# Minibinder substitutions against a Nostoc WD40 repeat protein

The target is a WD40 repeat domain-containing protein from an unclassified Nostoc.

Target sequence: MSTLATYSEHVTCVAISPDGRTVVSGSADKTIRIWPKRILTGHSACINCVAISPDSQILVSGSDDKTINVWNLNTGEKICTLVGHTGLVLSVAFSPNGKNLVSGGDDGKIKLWDLSTKEDICTRNGHSGDVNALVFSLDGQIFISGGGDNMIKMWRIY

Starting binder sequence: MRISIEDAQALAERLTKKGYQPDIGPVDPENPNKIIIAFYNKKGKEALRLFVDGDDGYVEVEELED

The predicted pose of the binder on its target:
């Protein structure tokens, strides 16, 4: 039988760091865990998504509280909060070079963020439903979104 | 079996979004870096485990379903 000890309820998302050293989970209880022991608090509602930067240094989380938090993966300190979505944040993804983040909400919007300035660069009406899947191409020149409208869309980064 | 870290991340994400319930924790006090992600179906039966060990460069997968 399993010997796992769980310290969170209702895990909603998981991520494995690109270096293979770190497992992160987000929970409906509003917390993020960096396993085995670190707990991150700061979101005021359910965590829907987590992602880890390509260099394994930065963790981002998207939440029902309509914000994205940016965390130092190694220390657990919150670096900043990205505010701008008017709906729930359902998906996030890093560009391959780690400089940009793309996020999708249940308002159908897609936002591109510059992580060095912590500002949204651009907002698109991405889908007529939830934006629940985002992935960058390997060279970072495009990303692909999937939505609750059953569409898959391609977006170029200039 | 062994899969890449990238494939393990994609698998874990897909299973969670499909409604498999993840349960996560260390297995071995001697190796606190080794973390298991266990996925349970809606009947509460464990279907799959991912073994994440920070030094391996891969993730081991153990499938447990009937």
């Amino acid at each position: 039988m399993s010997t796992l000890a769980t310290y969170s309820e209702h895990v909603t998302c998981v991520a494995i760091s690109p270096d293979g050293r770190t497992v992160v989970s987000g929970s409906a209880d509003k917390t993020i865990r960096i396993w085995p022991k670190r707990i991150l608090t700061g979101h005021s509602a359910c965590i829907n998504c987590v992602a880890i930067s390509p260099d394994s240094q930065i963790l981002v989380s998207g939440s029902d509280d309509k914000t994205i938090n940016v965390w130092n993966l190694n220390t657990g300190e919150k670096i900043c909060t990205l505010v701008g979505h008017t709906g729930l944040v359902l998906s996030v993804a890093f560009s391959p070079n780690g400089k940009n983040l793309v996020s999708g909400g249940d308002d159908g919007k897609i936002k591109l963020w510059d992580l060095s300035t912590k500002e949204d660069i651009c907002t698109r009406n991405g889908h007529s439903g939830d934006v629940n899947a985002l992935v960058f191409s390997l060279d970072g020149q495009i990303f692909i979104s999937g939505g609750g409208d059953n569409m898959i869309k391609m977006w170029r980064i200039y | 079996m062994r899969i890449s870290i990238e494939d393990a991340q994609a698998l874990a994400e897909r299973l969670t979004k499909k409604g498999y319930q993840p349960d996560i924790g260390p297995v071995d006090p001697e190796n606190p870096n080794k973390i298991i992600i266990a996925f349970y179906n809606k009947k509460g039966k464990e279907a799959l485990r991912l073994f994440v060990d920070g030094d391996d460069g891969y993730v081991e997968v153990e499938e447990l379903e009937d």

All structures and binding outcomes here come from computation, not experiment.

## Step 1: Gln9 to Leu

Should Gln9 be changed to Leu, recognition of the target is predicted to deteriorate sharply. In the binder's first helix, Gln9 hydrogen bonds to the backbone of target Val14 and Ile16 and rests against Ala15. With Leu, no reliable bound arrangement emerges, probably because a hydrocarbon side chain cannot satisfy those backbone groups. The starting design remains the current lead.

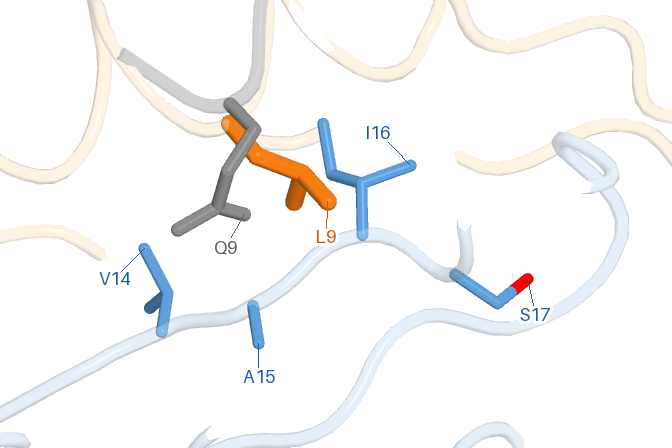
Gln9 to Leu, overlaid on the earlier pose near target Val14, Ala15 and Ile16, with the old side chain gray, the new one orange and target residues blue. Here and below, any dashes link polar atoms that lie close in one sampled model; the description keeps to bonds found in a majority of the models.

## Step 2: Asp56 to Lys

Carrying Asp56 to Lys, the binder is predicted to be stronger than the current lead. Neither residue keeps a lasting contact with the target from this loop position. Nearby, target Arg21 loses its salt bridge with binder Asp55 and gains a hydrogen bond to the backbone of binder Gly54. The loop may settle differently, but the contacts do not clearly explain the gain. This variant becomes the current lead.

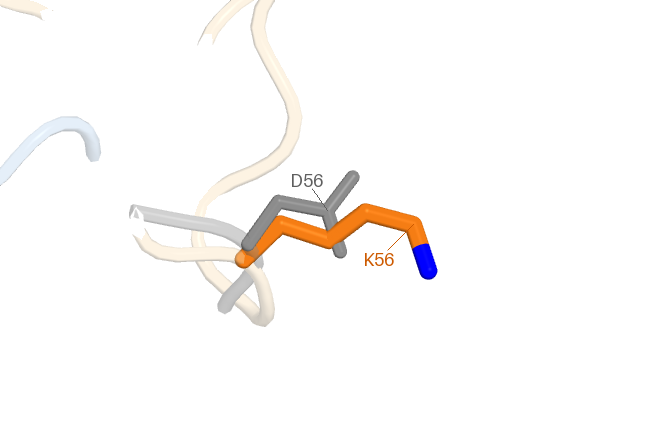
Asp56 to Lys, with no target residue close enough to be drawn.

## Step 3: Ile24 to Val and Ile37 to Ala

Ile24 to Val and Ile37 to Ala are evaluated together, and the modelled binder is much looser than the current lead. On the binder's first strand, Ile24 lies against target Val11 and Trp35, whereas Val meets Val14, Val23 and Trp35. On the second strand, Ile37 covers target Ile16 and Val23, whereas Ala only grazes Val14. Shrinking both probably underfills a hydrophobic patch, though their effects cannot be separated. Neither is kept.

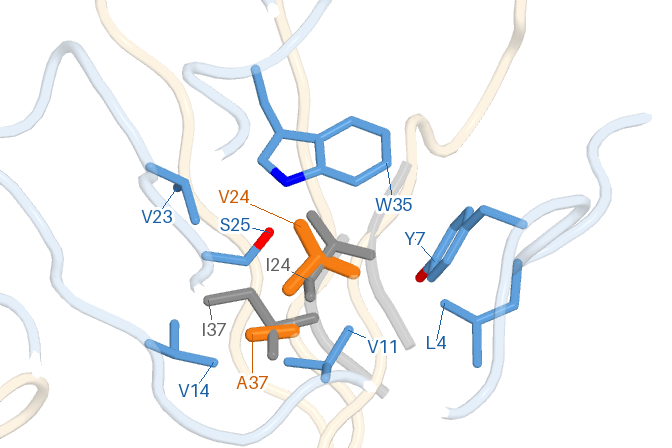
Ile24 to Val and Ile37 to Ala, with target residues including Val11, Val14, Val23 and Trp35.

## Step 4: Lys17 to His

As a result of changing Lys17 to His, predicted affinity is lost. Lys17 reaches from the binder's first helix to hydrogen bond with the backbone of target Asn132. His makes no persistent contact, likely because it is too short and rigid to span the gap. Lys17 stays.

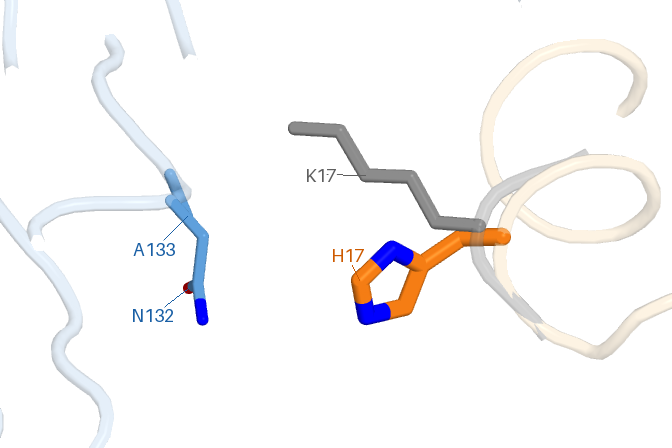
Lys17 to His, with target Asn132 and Ala133.

## Step 5: Ile5 to Tyr

Provided Tyr replaces Ile5, the binder's grip is expected to stay about the same. Ile5, early in the first helix, sits against target Pro18 and Gly20, and Tyr extends this to Asp19. Binder Gly54 switches its hydrogen bond from target Arg21 to Gly20, binder Asp55 regains its salt bridge with Arg21, and binder Ile35 leaves target Pro36. This target loop seems to accommodate a ring without rewarding it, and Ile5 stays.

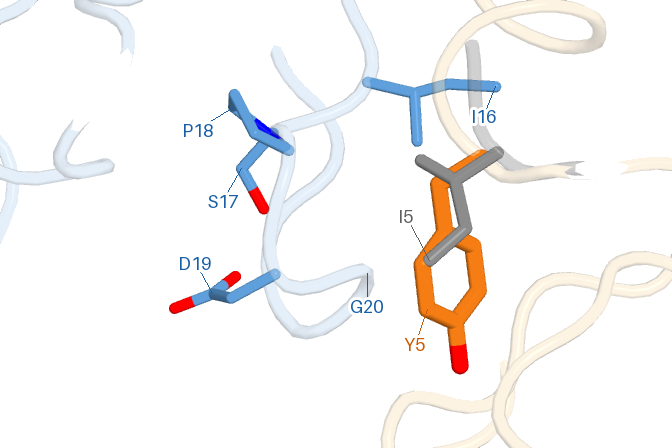
Ile5 to Tyr, beside target Pro18, Asp19 and Gly20.

## Step 6: Pro22 to Trp

Applied to this binder, Pro22 to Trp is predicted to be severely detrimental. Pro22, on the first strand, nestles against target Val11 and Val14, while the Trp variant cannot be placed on the target with any certainty. The site probably suits a compact nonpolar residue and lacks room for an indole. The substitution is dropped.

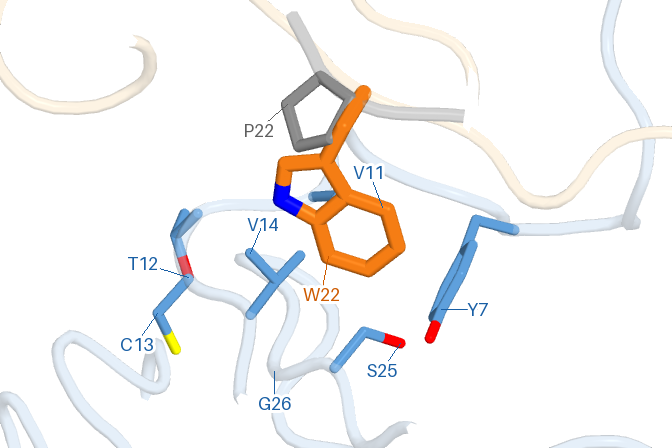
Pro22 to Trp, overlaid on the earlier pose near target Val11, Thr12, Cys13 and Val14.

## Step 7: Phe39 to Arg

Should Phe39 become Arg, modelled recognition deteriorates greatly. Phe39, on the binder's second strand, has no consistent target contact, yet the Arg variant yields no dependable complex. Lost contacts therefore cannot explain the result. Phe may support the binder's own core, where a charge would be costly. Phe39 stays.

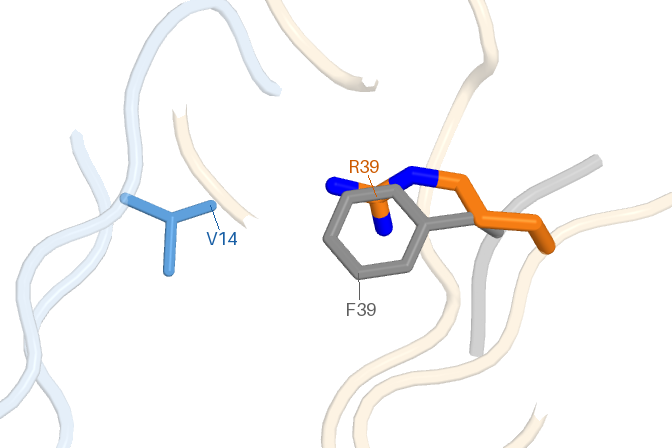
Phe39 to Arg, with target Val14.

## Step 8: Ile35 to Val

Carrying Ile35 to Val, the binder is predicted to be weaker than the current lead. From the second strand, Ile35 touches target Val23, Trp35 and Pro36, and Val keeps only Val23. The missing methylene plausibly costs hydrophobic coverage, and a restored salt bridge between binder Asp55 and target Arg21 does not compensate. Ile35 stays.

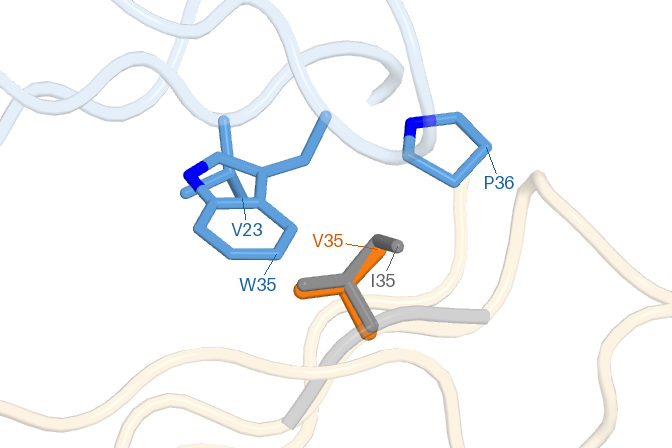
Ile35 to Val, with target Val23, Trp35 and Pro36.

## Step 9: Gln9 to Phe and Lys17 to Arg

Gln9 to Phe and Lys17 to Arg are tested as a pair, and the predicted binding is far looser than the current lead's. The original helix residues hydrogen bond to the target backbone, Gln9 at Ile16 and Lys17 at Asn132. The variant has no trustworthy binding mode. Phe, like Leu in step 1, lacks an amide and may suffice to explain this, but Arg's own effect is unknown. Both are discarded.

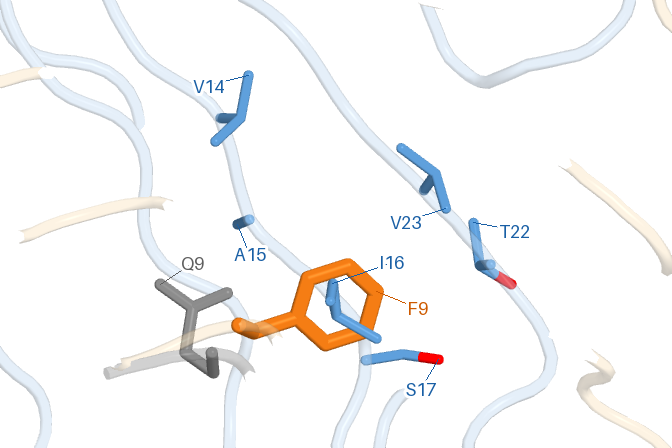
Gln9 to Phe, overlaid on the earlier pose near target Val14, Ala15 and Ile16.

## Step 10: Ala8 to Asp

As a result of changing Ala8 to Asp, much of the computed affinity is lost. Ala8, in the first helix, just brushes target Ile16, and with Asp no credible complex is found. A carboxylate would probably be shielded from water beside this hydrophobic side chain, with nothing to offset its charge. Ala8 stays.

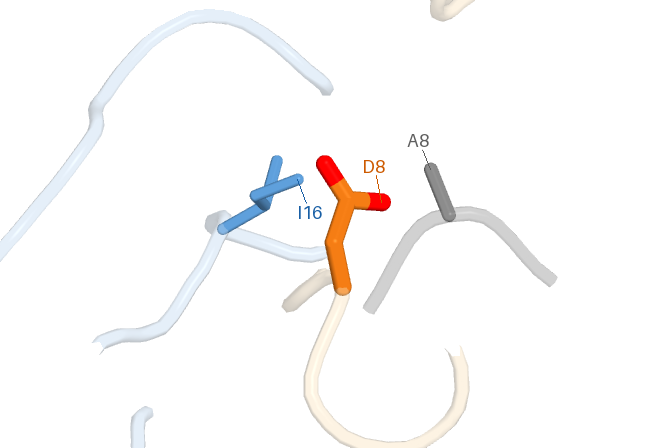
Ala8 to Asp, overlaid on the earlier pose near target Ile16.

## Step 11: Tyr40 to Asp

With Asp in place of Tyr40, the binder's predicted hold is essentially unchanged. Neither residue engages the target consistently from this second-strand position. Elsewhere, binder Thr16 and Gln21 gain contact with target Cys13 and Val11 respectively, and binder Lys17 bonds to the backbone of target Asn48. Binder Pro22 loses target Val14. These shifts bring no clear net benefit, and Tyr40 stays.

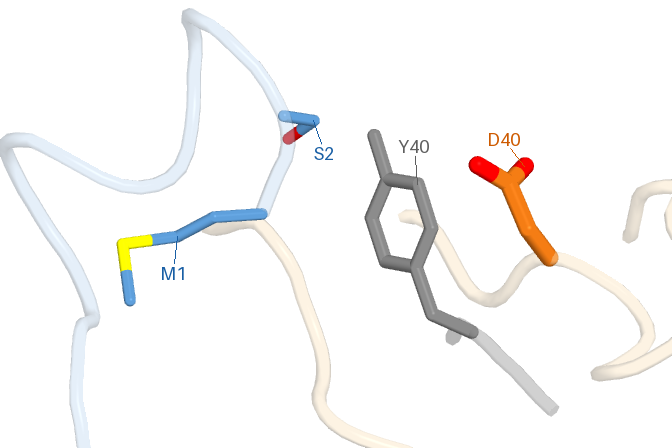
Tyr40 to Asp, with target Met1 and Ser2.

## Step 12: Ala8 to Val and Gln21 to Tyr

Applied together, Ala8 to Val and Gln21 to Tyr are predicted to be strongly detrimental. Val8 makes fuller contact with target Ile16 than Ala does, binder Ile5 and Val59 also reach that residue, and the backbone of binder Asp55 bonds to target Arg21. On the first strand, however, Gln21's hydrogen bond to the backbone of target Val11 disappears, and Tyr offers no lasting replacement. That loss is a plausible cause, although Val could also strain the helix. Neither is kept.

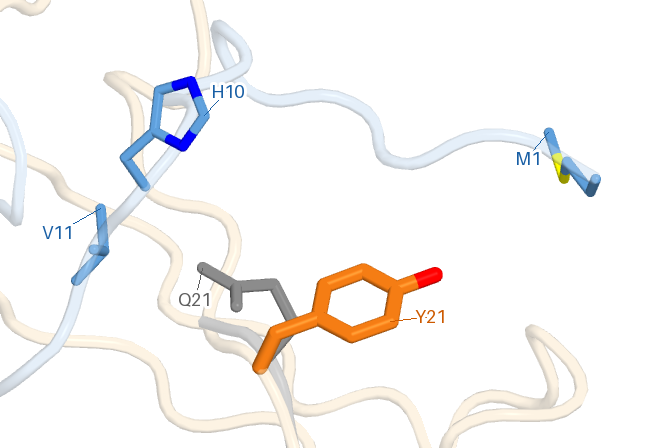
Gln21 to Tyr, with target Met1, His10 and Val11.

## Step 13: Tyr40 to Arg

Should Tyr40 be changed to Arg, recognition is expected to continue largely unaltered. Arg, like Tyr, forms no stable target contact. Since either charge is tolerated, the position probably lies outside the working interface. The current lead is unchanged.

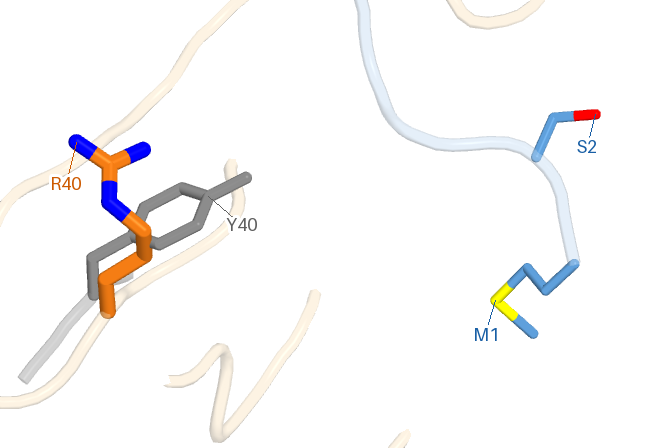
Tyr40 to Arg, with target Met1 and Ser2.

## Step 14: Gly54 to Leu

Carrying Gly54 to Leu, the binder is modelled as stronger than the current lead. In the binder's loop, Gly54 offers only a backbone hydrogen bond to target Arg21. Leu lies against Arg21 and Thr22, while the backbone of binder Asp55 takes over the bond. Binder Ile5 gains target Ile16 and binder Ile24 gains target Val14, though binder Ile35 loses target Val23 and Pro36. The gain likely comes from covering the nonpolar parts of Arg21 and Thr22 while retaining a hydrogen bond. This variant becomes the current lead.

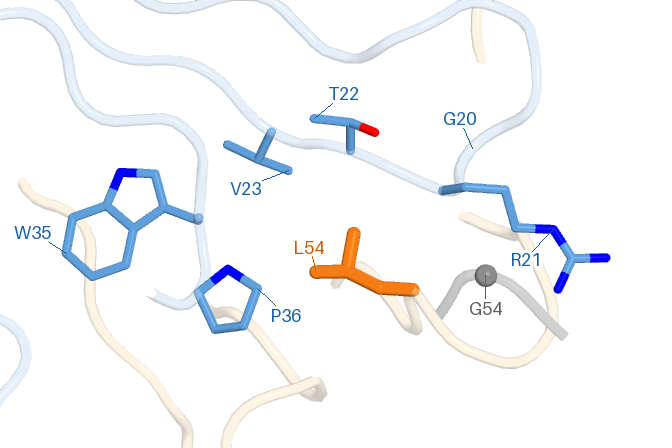
Gly54 to Leu, with target residues including Gly20, Arg21 and Thr22.

## Step 15: Pro22 to Asp and Gly57 to Thr

The pair evaluated is Pro22 to Asp and Gly57 to Thr, and the resulting binder is predicted to be much looser than the current lead. Asp22 keeps Pro's contact with target Val11 but loses Val14. On the fourth strand, Gly57 skims target Asp19, Gly20 and Arg21, whereas Thr has no regular contact. The binder shifts position, losing hydrogen bonds from its Gln9 to target Val14 and its Asp55 to target Arg21, along with its Ile24 contact with Val14. Charge beside the target's valines or added bulk at position 57 could be responsible. Both are discarded.

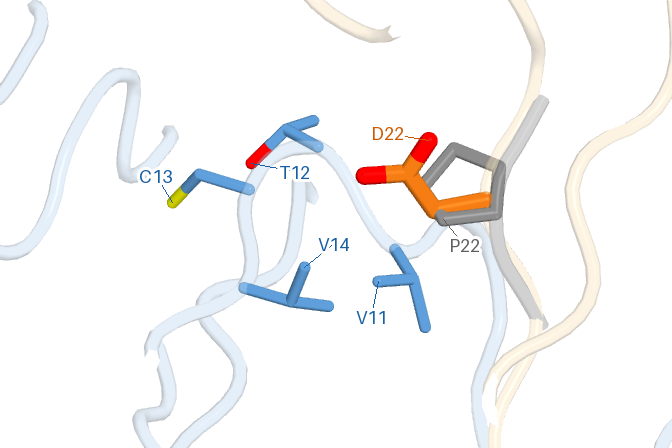
Pro22 to Asp, with target Val11, Thr12, Cys13 and Val14.

## Step 16: Thr16 to Ile and Asp23 to Glu

As a result of Thr16 to Ile and Asp23 to Glu, predicted affinity is gained. In the binder's first helix, Thr16 only grazes target Thr12 and Cys13, while Ile settles against Cys13. On the first strand, Asp23 lightly touches target Leu4 and Thr6, and Glu brushes only Leu4. Binder Pro22 and Ile24 both lose target Val14. Better hydrophobic contact with Cys13 is a reasonable explanation, but neither substitution is tested alone. Both enter the current lead.

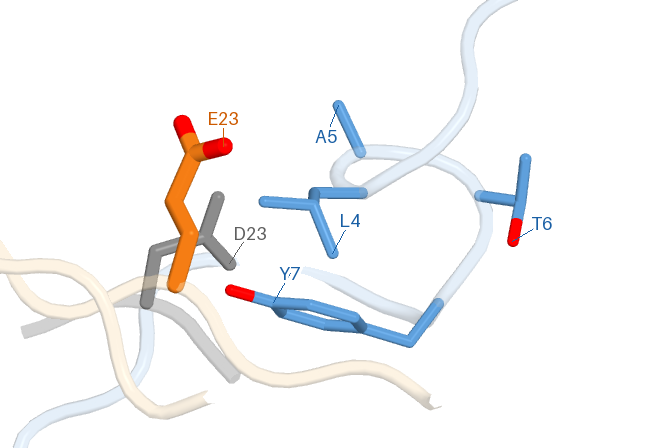
Asp23 to Glu, with target Leu4, Ala5, Thr6 and Tyr7.

## The resulting design

The best design overall carries Thr16 to Ile, Asp23 to Glu, Gly54 to Leu and Asp56 to Lys. Its interface is confidently modelled, and it is predicted to bind far better than the starting design.

Final binder sequence: MRISIEDAQALAERLIKKGYQPEIGPVDPENPNKIIIAFYNKKGKEALRLFVDLDKGYVEVEELED

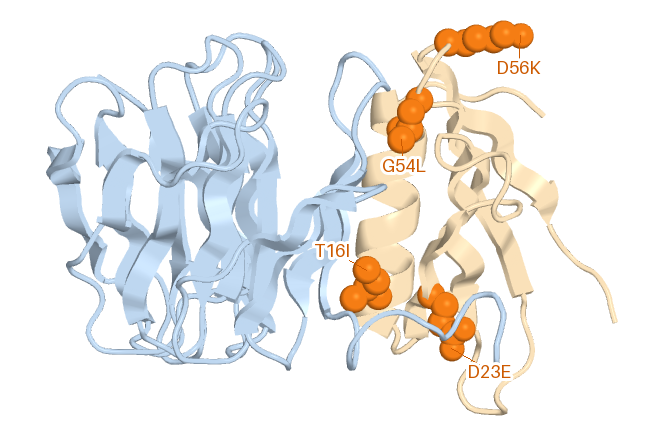
The whole final complex, with the target pale blue, the binder pale orange and the side chains that differ from the start as orange spheres.

## What this target wants from a binder

The predictions favor polar side chains that reach the target's backbone. Binder Gln9 bonds to target Val14 and Ile16, binder Lys17 to target Asn132, and binder Gln21 to target Val11, with a further bond to His10.

They also favor well-fitted nonpolar residues. Binder Ile5, Ile37, Val52 and Val59 gather around target Ile16, while binder Pro22 meets target Val11 and binder Ile24 meets target Trp35. Binder Leu54 covers target Arg21 and Thr22, and Ile at binder position 16 appears to suit target Cys13. Lys is preferred to Asp at binder position 56 for unclear reasons, position 5 accepts Tyr, and position 40 accepts either charge.

On the binder, the predictions argue against hydrophobic replacements for Gln9, His at 17, charge at 8 or 39, a bulky ring at 22, and shortening Ile35 or the Ile24 and Ile37 pair. Tyr at 21 and Asp at 22 are also suspect, though each is seen only alongside another substitution.